Target, a bacterial methylmalonyl-CoA epimerase: MMELKKIDHIGIAVSDLDSAKRFYTSALGLKVEREETLQGMRIAFIPVGGVNLELIQSDTEEGVIAKFIAKRGEGVHHIAYEVADVSAALDELKAQGVKLVDEVPRAGAHGTEVAFVHPKSSYGVLSELVGRKQGG

Starting antibody Fv: VH: EVQLVESGGGLVQPGGSLRLSCAASGFTLIFYEFHWVRQAPGKGLEWLGEILPELDYKDYADSVKGRFTISADTSKNTAYLQMNSLRAEDTAVYYCARDNDGTNSINLEYWGQGTLVTVSS VL: DIQMTQSPSSLSASVGDRVTITCRASQDINDKLAWYQQKPGKAPKLLIYSASTLASGVPSRFSGSGSGTDFTLTISSLQPEDFATYYCQQGFGNTATFGQGTKVEIK

In silico complex, binder last:
């Protein structure tokens, strides 16, 4: 049985990143640690108790975030879980008949490995597995 | 109101290529999973693969992996099956189908009428 | 690949008969099984999903049971419109596999 360590981050789809940041900073008193632009997306990282909130705005109408908003509106896009070994976790999930977007790990940010579980198996929530090297 | 209409079937020589279309109406194609299933004359059903455009997700049956490609054009609300390196055993009626959204396993709620592909020299 | 074996391959029955078709998976697929009906010249129609859940608009004379490897489709009182070929289909994980079909013919 794989062991989930913690929630690594929560991806939140937003239409207007600047407006969304003001809610989290001004209303909730949180701080944006950094912002990045990646593959046509602007991402703001807001750490809260060891979990990052990732506010994600698409620069185009054709990206996965824009498609999510077109179908569901703004909201939680995915939840990412830290696991010790993404490949081993995928093997266990596959054996249980879990539908997988990624059947093998792929490269993630900062030397991580990632893989997505298909939302059909996770009750409509796109779920991500994140493997970090020892210490992060 | 949900409708799927396949087109593009016909006669093709072995080694040839053909592209099938599945035009969707009554719903927005990019938000649903689509599957291709074929049925050879007098034979049973064979699942070929699927696409979920929203996630850029695709998967294929081993029997067609590498030869067939599933794609979608969201501006035309249409899914496609590109078939290359066709063989006589690919002769079949080809169906597109929409997955039963809201369930946790593959099961196909809506089907098109099918289009016949004949691979013959 | 998960193999699905249906039994029998064909059967003859009269209107009003109770008809039972079985399907066996080559491995445990939990309840990830669907049943389809297909009439000549038509696309398949979903009858049952998740082994026992009746699809929308399907008459209550159809029922499904089983889990793991052994599954059954039952038609409690066969009607004239039920003469067709029936397929089971596993949906375990990322792929699907159909059984070879069971033809139900009028006696």
């Amino acid at each position: 049985m794989m062991e989930l360590k913690k929630i690594d981050h929560i991806g939140i789809a937003v239409s207007d990143l600047d407006s969304a940041k003001r809610f989290y900073t001004s209303a909730l008193g949180l701080k944006v640690e950094r912002e990045e632009t990646l593959q046509g997306m602007r991402i703001a990282f807001i750490p809260v108790g060891g979990v990052n909130l990732e506010l994600i705005q698409s620069d185009t109408e054709e990206g996965v975030i824009a498609k999510f908003i077109a179908k569901r509106g703004e909201g939680v896009h995915h939840i990412a879980y830290e696991v010790a070994d993404v490949s081993a976790a995928l093997d266990e999930l596959k054996a249980q008949g879990v539908k997988l977007v990624d059947e093998v790990p792929r490269a993630g940010a900062h030397g991580t490995e990632v893989a997505f579980v298909h939302p059909k198996s996770s009750y409509g929530v796109l779920s991500e597995l994140v493997g970090r090297k020892q210490g992060g | 109101e949900v409708q799927l209409v396949e087109s593009g079937g016909g006669l093709v020589q072995p080694g040839g290529s053909l592209r099938l279309s599945c035009a969707a109406s009554g719903f927005t194609l990019i938000f649903y999973e689509f599957h291709w299933v074929r049925q050879a004359p007098g034979k049973g059903l064979e699942w070929l693969g699927e696409i979920l455009p929203e996630l850029d997700y695709k998967d294929y049956a081993d029997s067609v992996k590498g030869r067939f490609t599933i794609s979608a054009d969201t501006s035309k609300n249409t899914a496609y099956l590109q078939m290359n390196s066709l063989r006589a055993e690919d002769t079949a009626v080809y169906y597109c189908a929409r997955d039963n959204d809201g369930t946790n396993s593959i099961n196909l709620e809506y089907w098109g009428q099918g289009t016949l592909v004949t691979v013959s020299s | 690949d998960i193999q699905m074996t249906q039994s029998p391959s064909s059967l003859s029955a009269s209107v009003g008969d109770r008809v039972t078709i079985t399907c066996r998976a080559s491995q445990d697929i939990n309840d990830k099984l669907a049943w389809y009906q297909q009439k000549p010249g038509k696309a398949p129609k979903l009858l049952i999903y998740s082994a026992s859940t009746l699809a929308s608009g399907v008459p209550s004379r159809f029922s499904g049971s089983g889990s793991g490897t052994d599954f059954t489709l039952t038609i409690s009182s066969l009607q004239p419109e039920d003469f067709a070929t029936y397929y089971c289909q596993q949906g375990f994980g990322n792929t699907a596999t159909f059984g070879q079909g069971t033809k139900v013919e009028i006696k």

The site is rich in basic residues. Lys67, Lys71 and Arg72 lie along one helix, near a stretch from Ala95 to Glu103 that includes Lys99, and a patch formed by His118, Pro119, Lys120 and Tyr123. Antibody residues carry the prefix H: (heavy) or L: (light) and are numbered sequentially along each chain; target residues have no prefix. All structures and binding outcomes here are computed, not measured.

## Mutant 1

H:N104H replaces a CDR-H3 asparagine that only grazes Lys120 and Tyr123. The mutation is predicted to be beneficial and is carried forward. Histidine hydrogen-bonds to the Lys120 backbone and rests against Tyr123, probably because its ring offers both a polar nitrogen and a flat face.

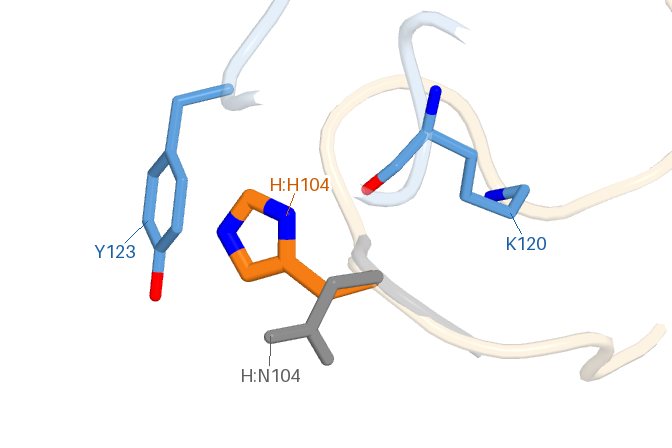
H:N104H beside Lys120 and Tyr123, with the old side chain gray, the new one orange and target residues blue. Only one of the repeated predictions is pictured each time, with dashes for its possible hydrogen bonds; the text goes by what most predictions agree on, which may be fewer bonds.

## Mutant 2

In H:L52Y + H:D101E + H:I106M, the original leucine brushes His118, the aspartate has no stable partner, and the isoleucine skims Lys99 and Lys120. Computed binding goes up, and all three are kept. H:Tyr52 packs against His118, the longer H:Glu101 forms a salt bridge with Lys71, and H:Met106 stays peripheral. Either new interaction could be responsible.

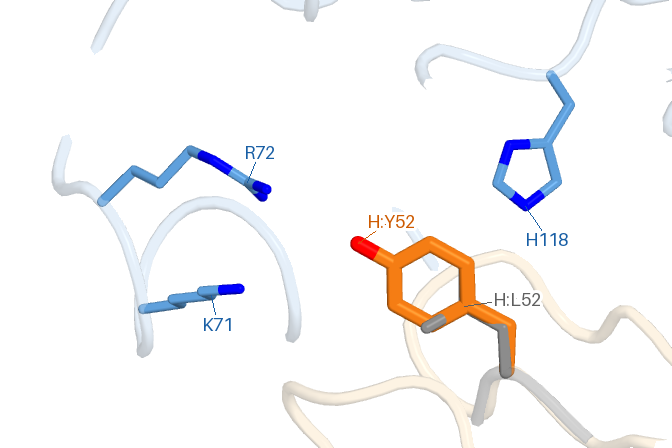
H:L52Y with Lys71, Arg72 and His118.

## Mutant 3

H:P53L + H:Y57P + H:E101N changes a proline whose backbone hydrogen-bonds to Lys67, a tyrosine lying against Lys99, Val101 and His118, and the glutamate paired with Lys71. This mutant is expected to be a far weaker binder and is dropped. H:Pro57 retains only Val101, the other two make marginal contact, and H:Glu54, H:Leu55 and H:Asp56 all lose interactions. Moving a proline may distort CDR-H2.

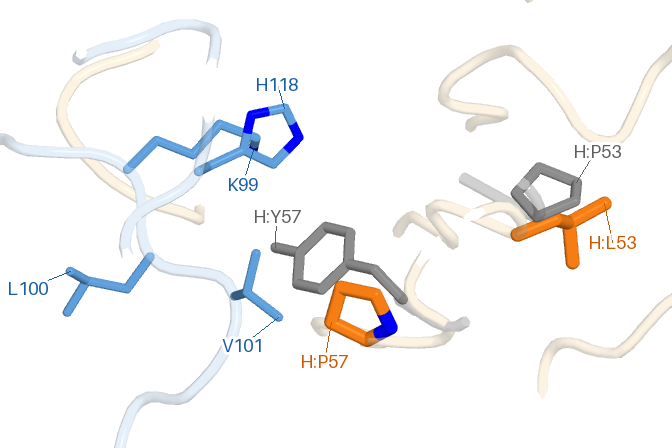
H:Y57P and H:P53L with Lys99, Leu100, Val101 and His118.

## Mutant 4

H:F31Y + H:E50S alters a CDR-H1 ring resting on Ala70 and Lys71 and a CDR-H2 acid paired with Lys99. The pair is inferior by the score and is not kept. H:Tyr31 trades Ala70 for Lys67, H:Ser50 finds no lasting partner, and H:Glu54 parts from Lys71. Losing these salt bridges is a plausible cause.

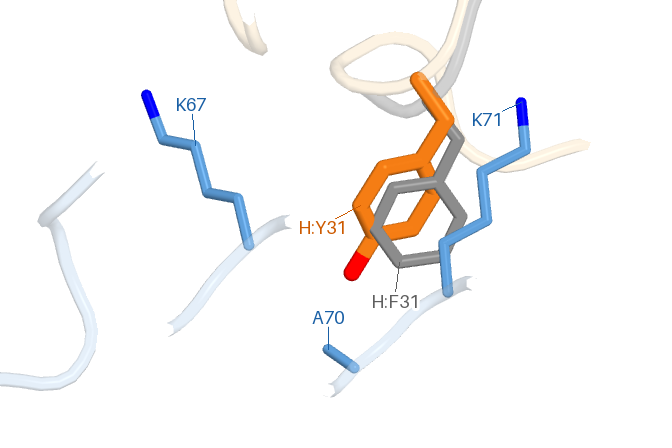
H:F31Y with Lys67, Ala70 and Lys71.

## Mutant 5

L:K32Y replaces a CDR-L1 lysine that makes no persistent contact. It is expected to reduce affinity, so the lysine stays. The tyrosine packs against Gly97, but H:His104 loses its hydrogen bond to the Lys120 backbone, which may outweigh the added packing.

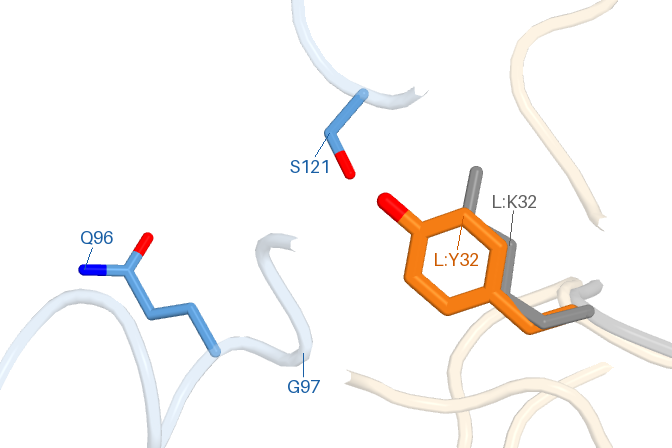
L:K32Y with Gln96, Gly97 and Ser121.

## Mutant 6

H:P53D + H:L55I changes the CDR-H2 proline whose backbone bonds to Lys67 and a leucine touching Pro119 and Leu126. The mutant is superior by the score and becomes the best design so far. H:Asp53 keeps the backbone bond and adds a salt bridge to Lys67, while H:Ile55 retains Pro119. H:Phe31 and H:Glu33 also gain packing. Charge pairing likely helps, though neither mutation is tested alone.

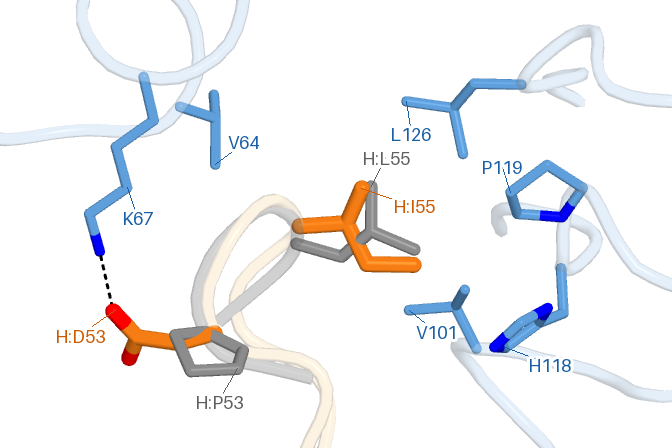
H:P53D and H:L55I with Val64, Lys67, Pro119 and Leu126.

## Mutant 7

H:D56N removes the charge from a residue that touches Val64 and pairs with Lys67. It is predicted to be neutral and is not adopted. Asparagine keeps the Val64 contact without the salt bridge, perhaps dispensable because H:Asp53 also pairs with Lys67.

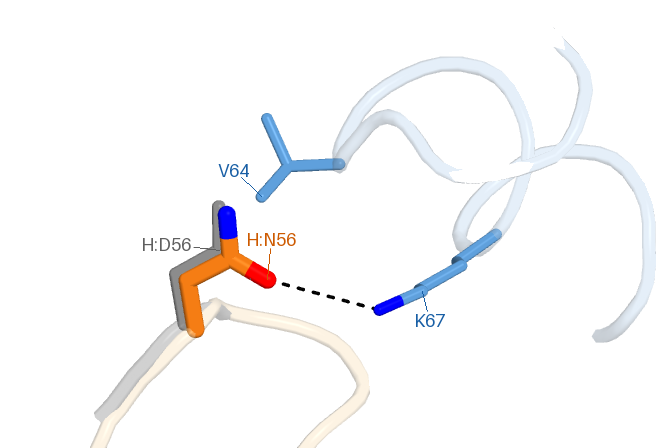
H:D56N with Val64 and Lys67.

## Mutant 8

H:F31Y + H:S105Y replaces the phenylalanine now spanning Lys67, Ala70 and Lys71, and a serine at the edge of Lys120. Computed binding is about level, and neither is kept. H:Tyr31 gives up Ala70, H:Tyr105 adds no firm contact, and H:Glu33 loses its Lys120 salt bridge. The contacts do not explain why these losses are tolerated.

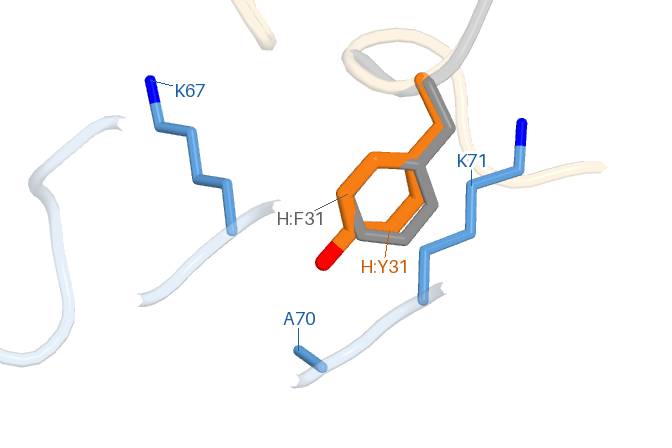
H:F31Y beside Lys67, Ala70 and Lys71.

## Mutant 9

H:F31Y alone adds a hydroxyl to the ring on Lys67, Ala70 and Lys71. Predicted affinity is essentially unchanged, so phenylalanine remains. The Ala70 contact and the salt bridge from H:Glu101 to Lys71 disappear. Packing against both lysines and the backbone hydrogen bond to Lys71 survive, and apparently suffice.

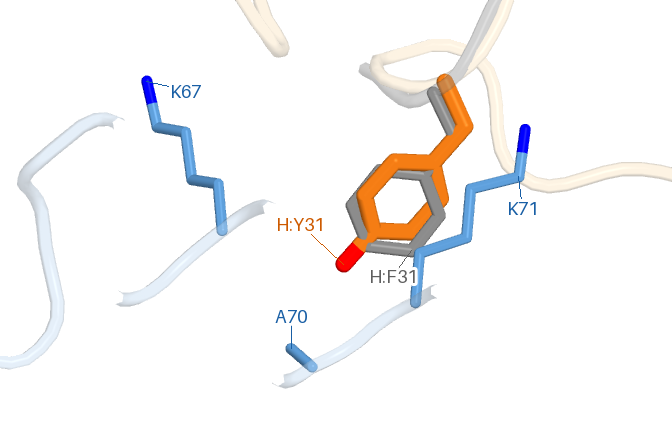
H:F31Y near Lys67, Ala70 and Lys71.

## Mutant 10

H:E33D + H:T103S + L:K32Y changes a glutamate that bridges Lys99 and Lys120 and touches His118, a threonine hydrogen-bonded to Lys120, and the unengaged light-chain lysine. The combination is predicted to be deleterious and is discarded. H:Asp33 bonds only to His118, probably being too short for the lysines. H:Ser103 keeps just its backbone bond, L:Tyr32 grazes Gly97 and Ser121, and H:His104 loses its hydrogen bond. Any of these losses could contribute.

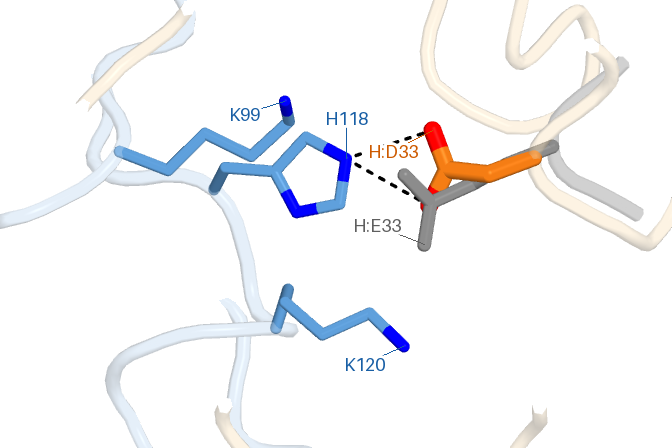
H:E33D with Lys99, His118 and Lys120.

## Mutant 11

H:Y52R + L:G93S replaces the tyrosine against His118 and a CDR-L3 glycine bonded backbone to backbone with Gly97. Computed binding goes down, and both are rejected. H:Arg52 sits near Lys71 and Arg72, where repulsion is likely. L:Ser93 touches Gly97 but bonds instead to the Val98 backbone, and H:Glu33 loses its Lys99 salt bridge.

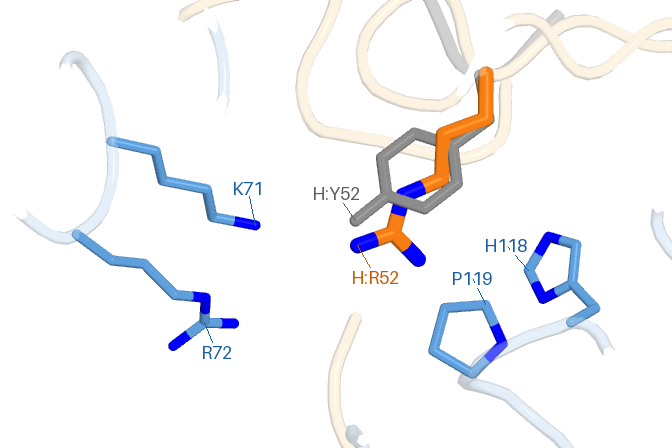
H:Y52R with Lys71, Arg72, His118 and Pro119.

## Mutant 12

H:F31Y + H:S105Y + L:K32Y puts tyrosines in place of the phenylalanine on the Lys67 helix, the serine near Lys120 and the free lysine. By the score it roughly ties with the best design so far, which stands. H:Tyr31 holds only Lys71, the other rings make glancing contact, and H:Glu101 loses its salt bridge. The extra bulk seems to add little useful packing.

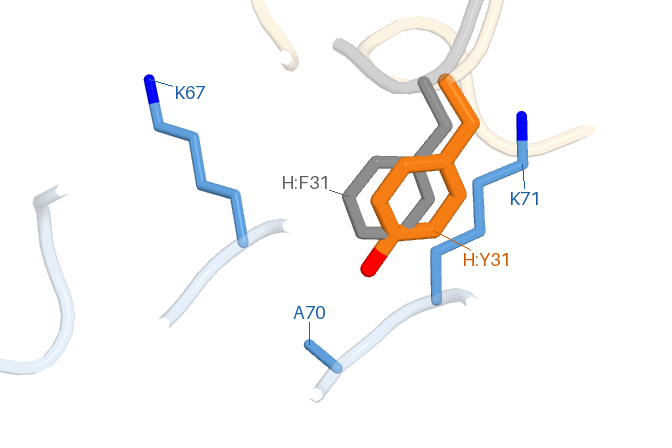
H:F31Y alongside Lys67, Ala70 and Lys71.

## Mutant 13

H:F31Y + L:K32Y changes the same helix-facing ring and free lysine, leaving H:Ser105 intact. The pair is expected to reduce affinity and is set aside. The tyrosines meet Lys67, Lys71 and Gly97, but Lys120 loses its packing with H:Glu33 and its hydrogen bond with H:His104. Both survive in mutant 12, suggesting that H:S105Y indirectly offsets the cost of L:K32Y.

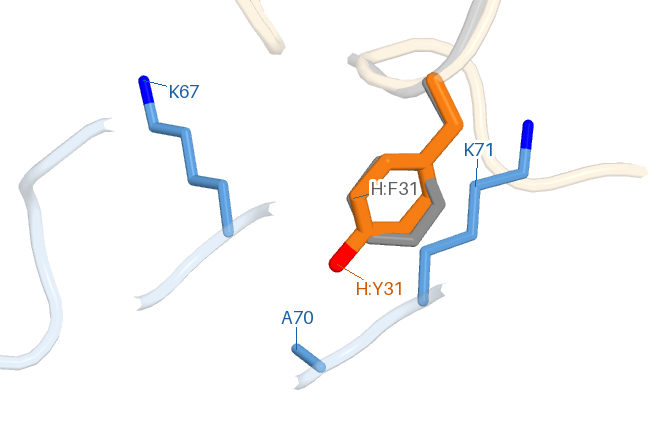
H:F31Y with Lys67, Ala70 and Lys71.

## Mutant 14

H:F31Y + H:E33D + L:K32Y combines those two mutations with a shortening of the acid between Lys99 and Lys120. The result is inferior by the score and goes no further. H:Tyr31 bonds to the Lys67 backbone and L:Tyr32 meets Gly97, while H:Asp33 reaches only His118 and the H:His104 bond is lost again. Since mutant 13 also falls short, the aspartate's own cost is unclear.

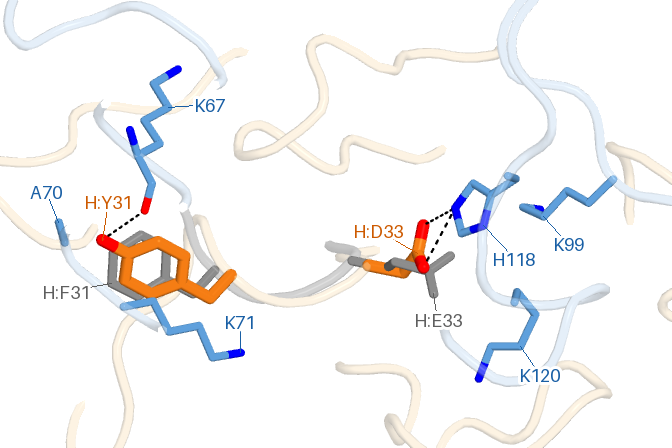
H:F31Y and H:E33D with Lys67, Lys71, Lys99, His118 and Lys120.

## Mutant 15

H:E33S + H:E50Y + H:M106Q replaces both glutamates paired with Lys99, the first also paired with Lys120, and a methionine skimming Lys120. Computed binding drops sharply, and none is retained. H:Ser33 hardly reaches Lys120, H:Tyr50 bonds to His118, and H:Gln106 lies against Lys99. The antibody shifts on the target and H:Phe31 loses much of its usual grip, suggesting that the acids help set the orientation.

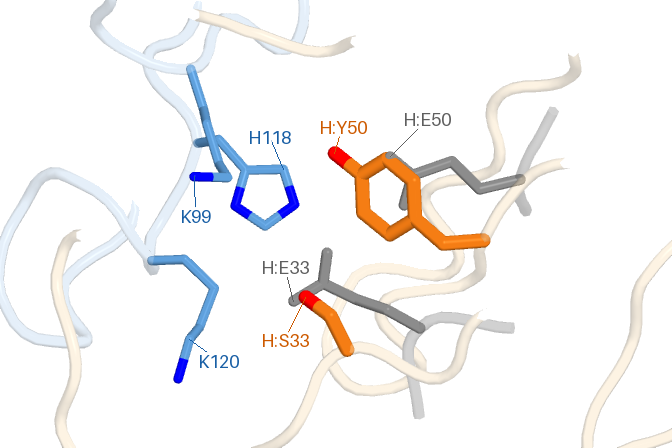
H:E33S and H:E50Y with Lys99, His118 and Lys120.

## Mutant 16

H:F31D + H:D99Y + H:T103W changes the ring on the Lys67 helix and two CDR-H3 partners of Lys120, one salt-bridged and one hydrogen-bonded. It is predicted to be strongly deleterious and is dropped. H:Asp31 pairs with Lys71, H:Tyr99 leans on Lys120, and H:Trp103 covers Pro119, Lys120, Tyr123 and Gly124. However, Lys120 loses its salt bridges to H:Asp99 and H:Glu33, and packing probably cannot replace that charge pairing.

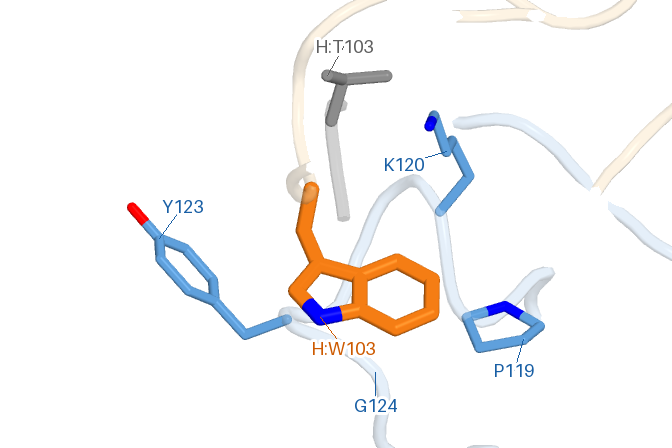
H:T103W with Pro119, Lys120, Tyr123 and Gly124.

## Mutant 17

H:F31N + H:Y57A + H:M106W replaces the helix-facing ring, the tyrosine over Lys99, Val101 and His118, and the methionine near Lys120. This is expected to be a weaker binder and is not kept. H:Asn31 touches only Lys71, H:Ala57 only Val101, and H:Trp106 merely brushes Lys99. Lys67 also loses bonds to H:Asp53 and H:Asp56. Reduced aromatic packing is a likely contributor.

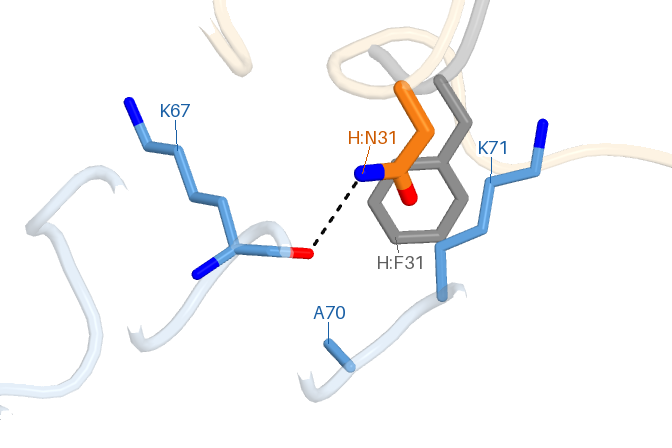
H:F31N with Lys67, Ala70 and Lys71.

## The final design and what the target favors

The overall best is mutant 6, carrying H:L52Y + H:P53D + H:L55I + H:D101E + H:N104H + H:I106M. It is expected to be a far stronger binder than the starting antibody, and its interface is modelled with confidence.

Final sequence: VH: EVQLVESGGGLVQPGGSLRLSCAASGFTLIFYEFHWVRQAPGKGLEWLGEIYDEIDYKDYADSVKGRFTISADTSKNTAYLQMNSLRAEDTAVYYCARDNEGTHSMNLEYWGQGTLVTVSS VL: DIQMTQSPSSLSASVGDRVTITCRASQDINDKLAWYQQKPGKAPKLLIYSASTLASGVPSRFSGSGSGTDFTLTISSLQPEDFATYYCQQGFGNTATFGQGTKVEIK

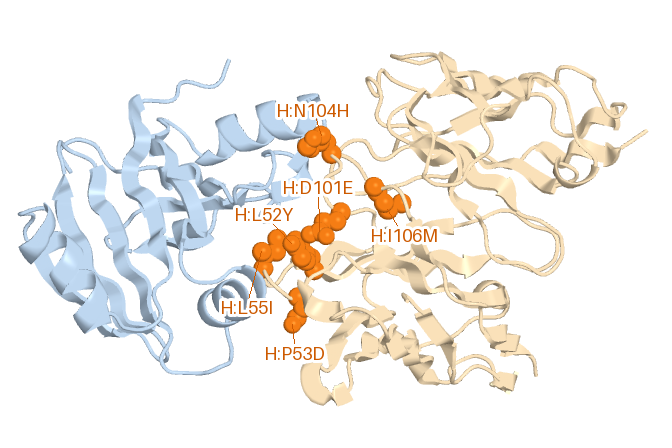
The final complex, with the target pale blue, the antibody pale orange and mutated side chains as orange spheres.

The predictions favor acids facing the target's lysines: H:Glu33 and H:Glu50 at Lys99, H:Glu33 and H:Asp99 at Lys120, and H:Asp53 at Lys67. The salt bridges from H:Asp56 and H:Glu101 appear more dispensable. They also favor aromatic rings at H:31 on the helix and at H:52 and H:57 around His118, with hydrogen bonds from H:Thr103 and H:His104 to Lys120 and from L:Gly93 to Gly97. Only the predicted gain from H:His104 is isolated by a single mutation; most other preferences are inferred from combinations.

The predictions argue against positive charge near Lys71 and Arg72, relocating proline within CDR-H2, and exchanging the central acids for neutral side chains. They also disfavor tyrosine at L:32, which usually comes at the expense of the hydrogen bond between H:His104 and Lys120.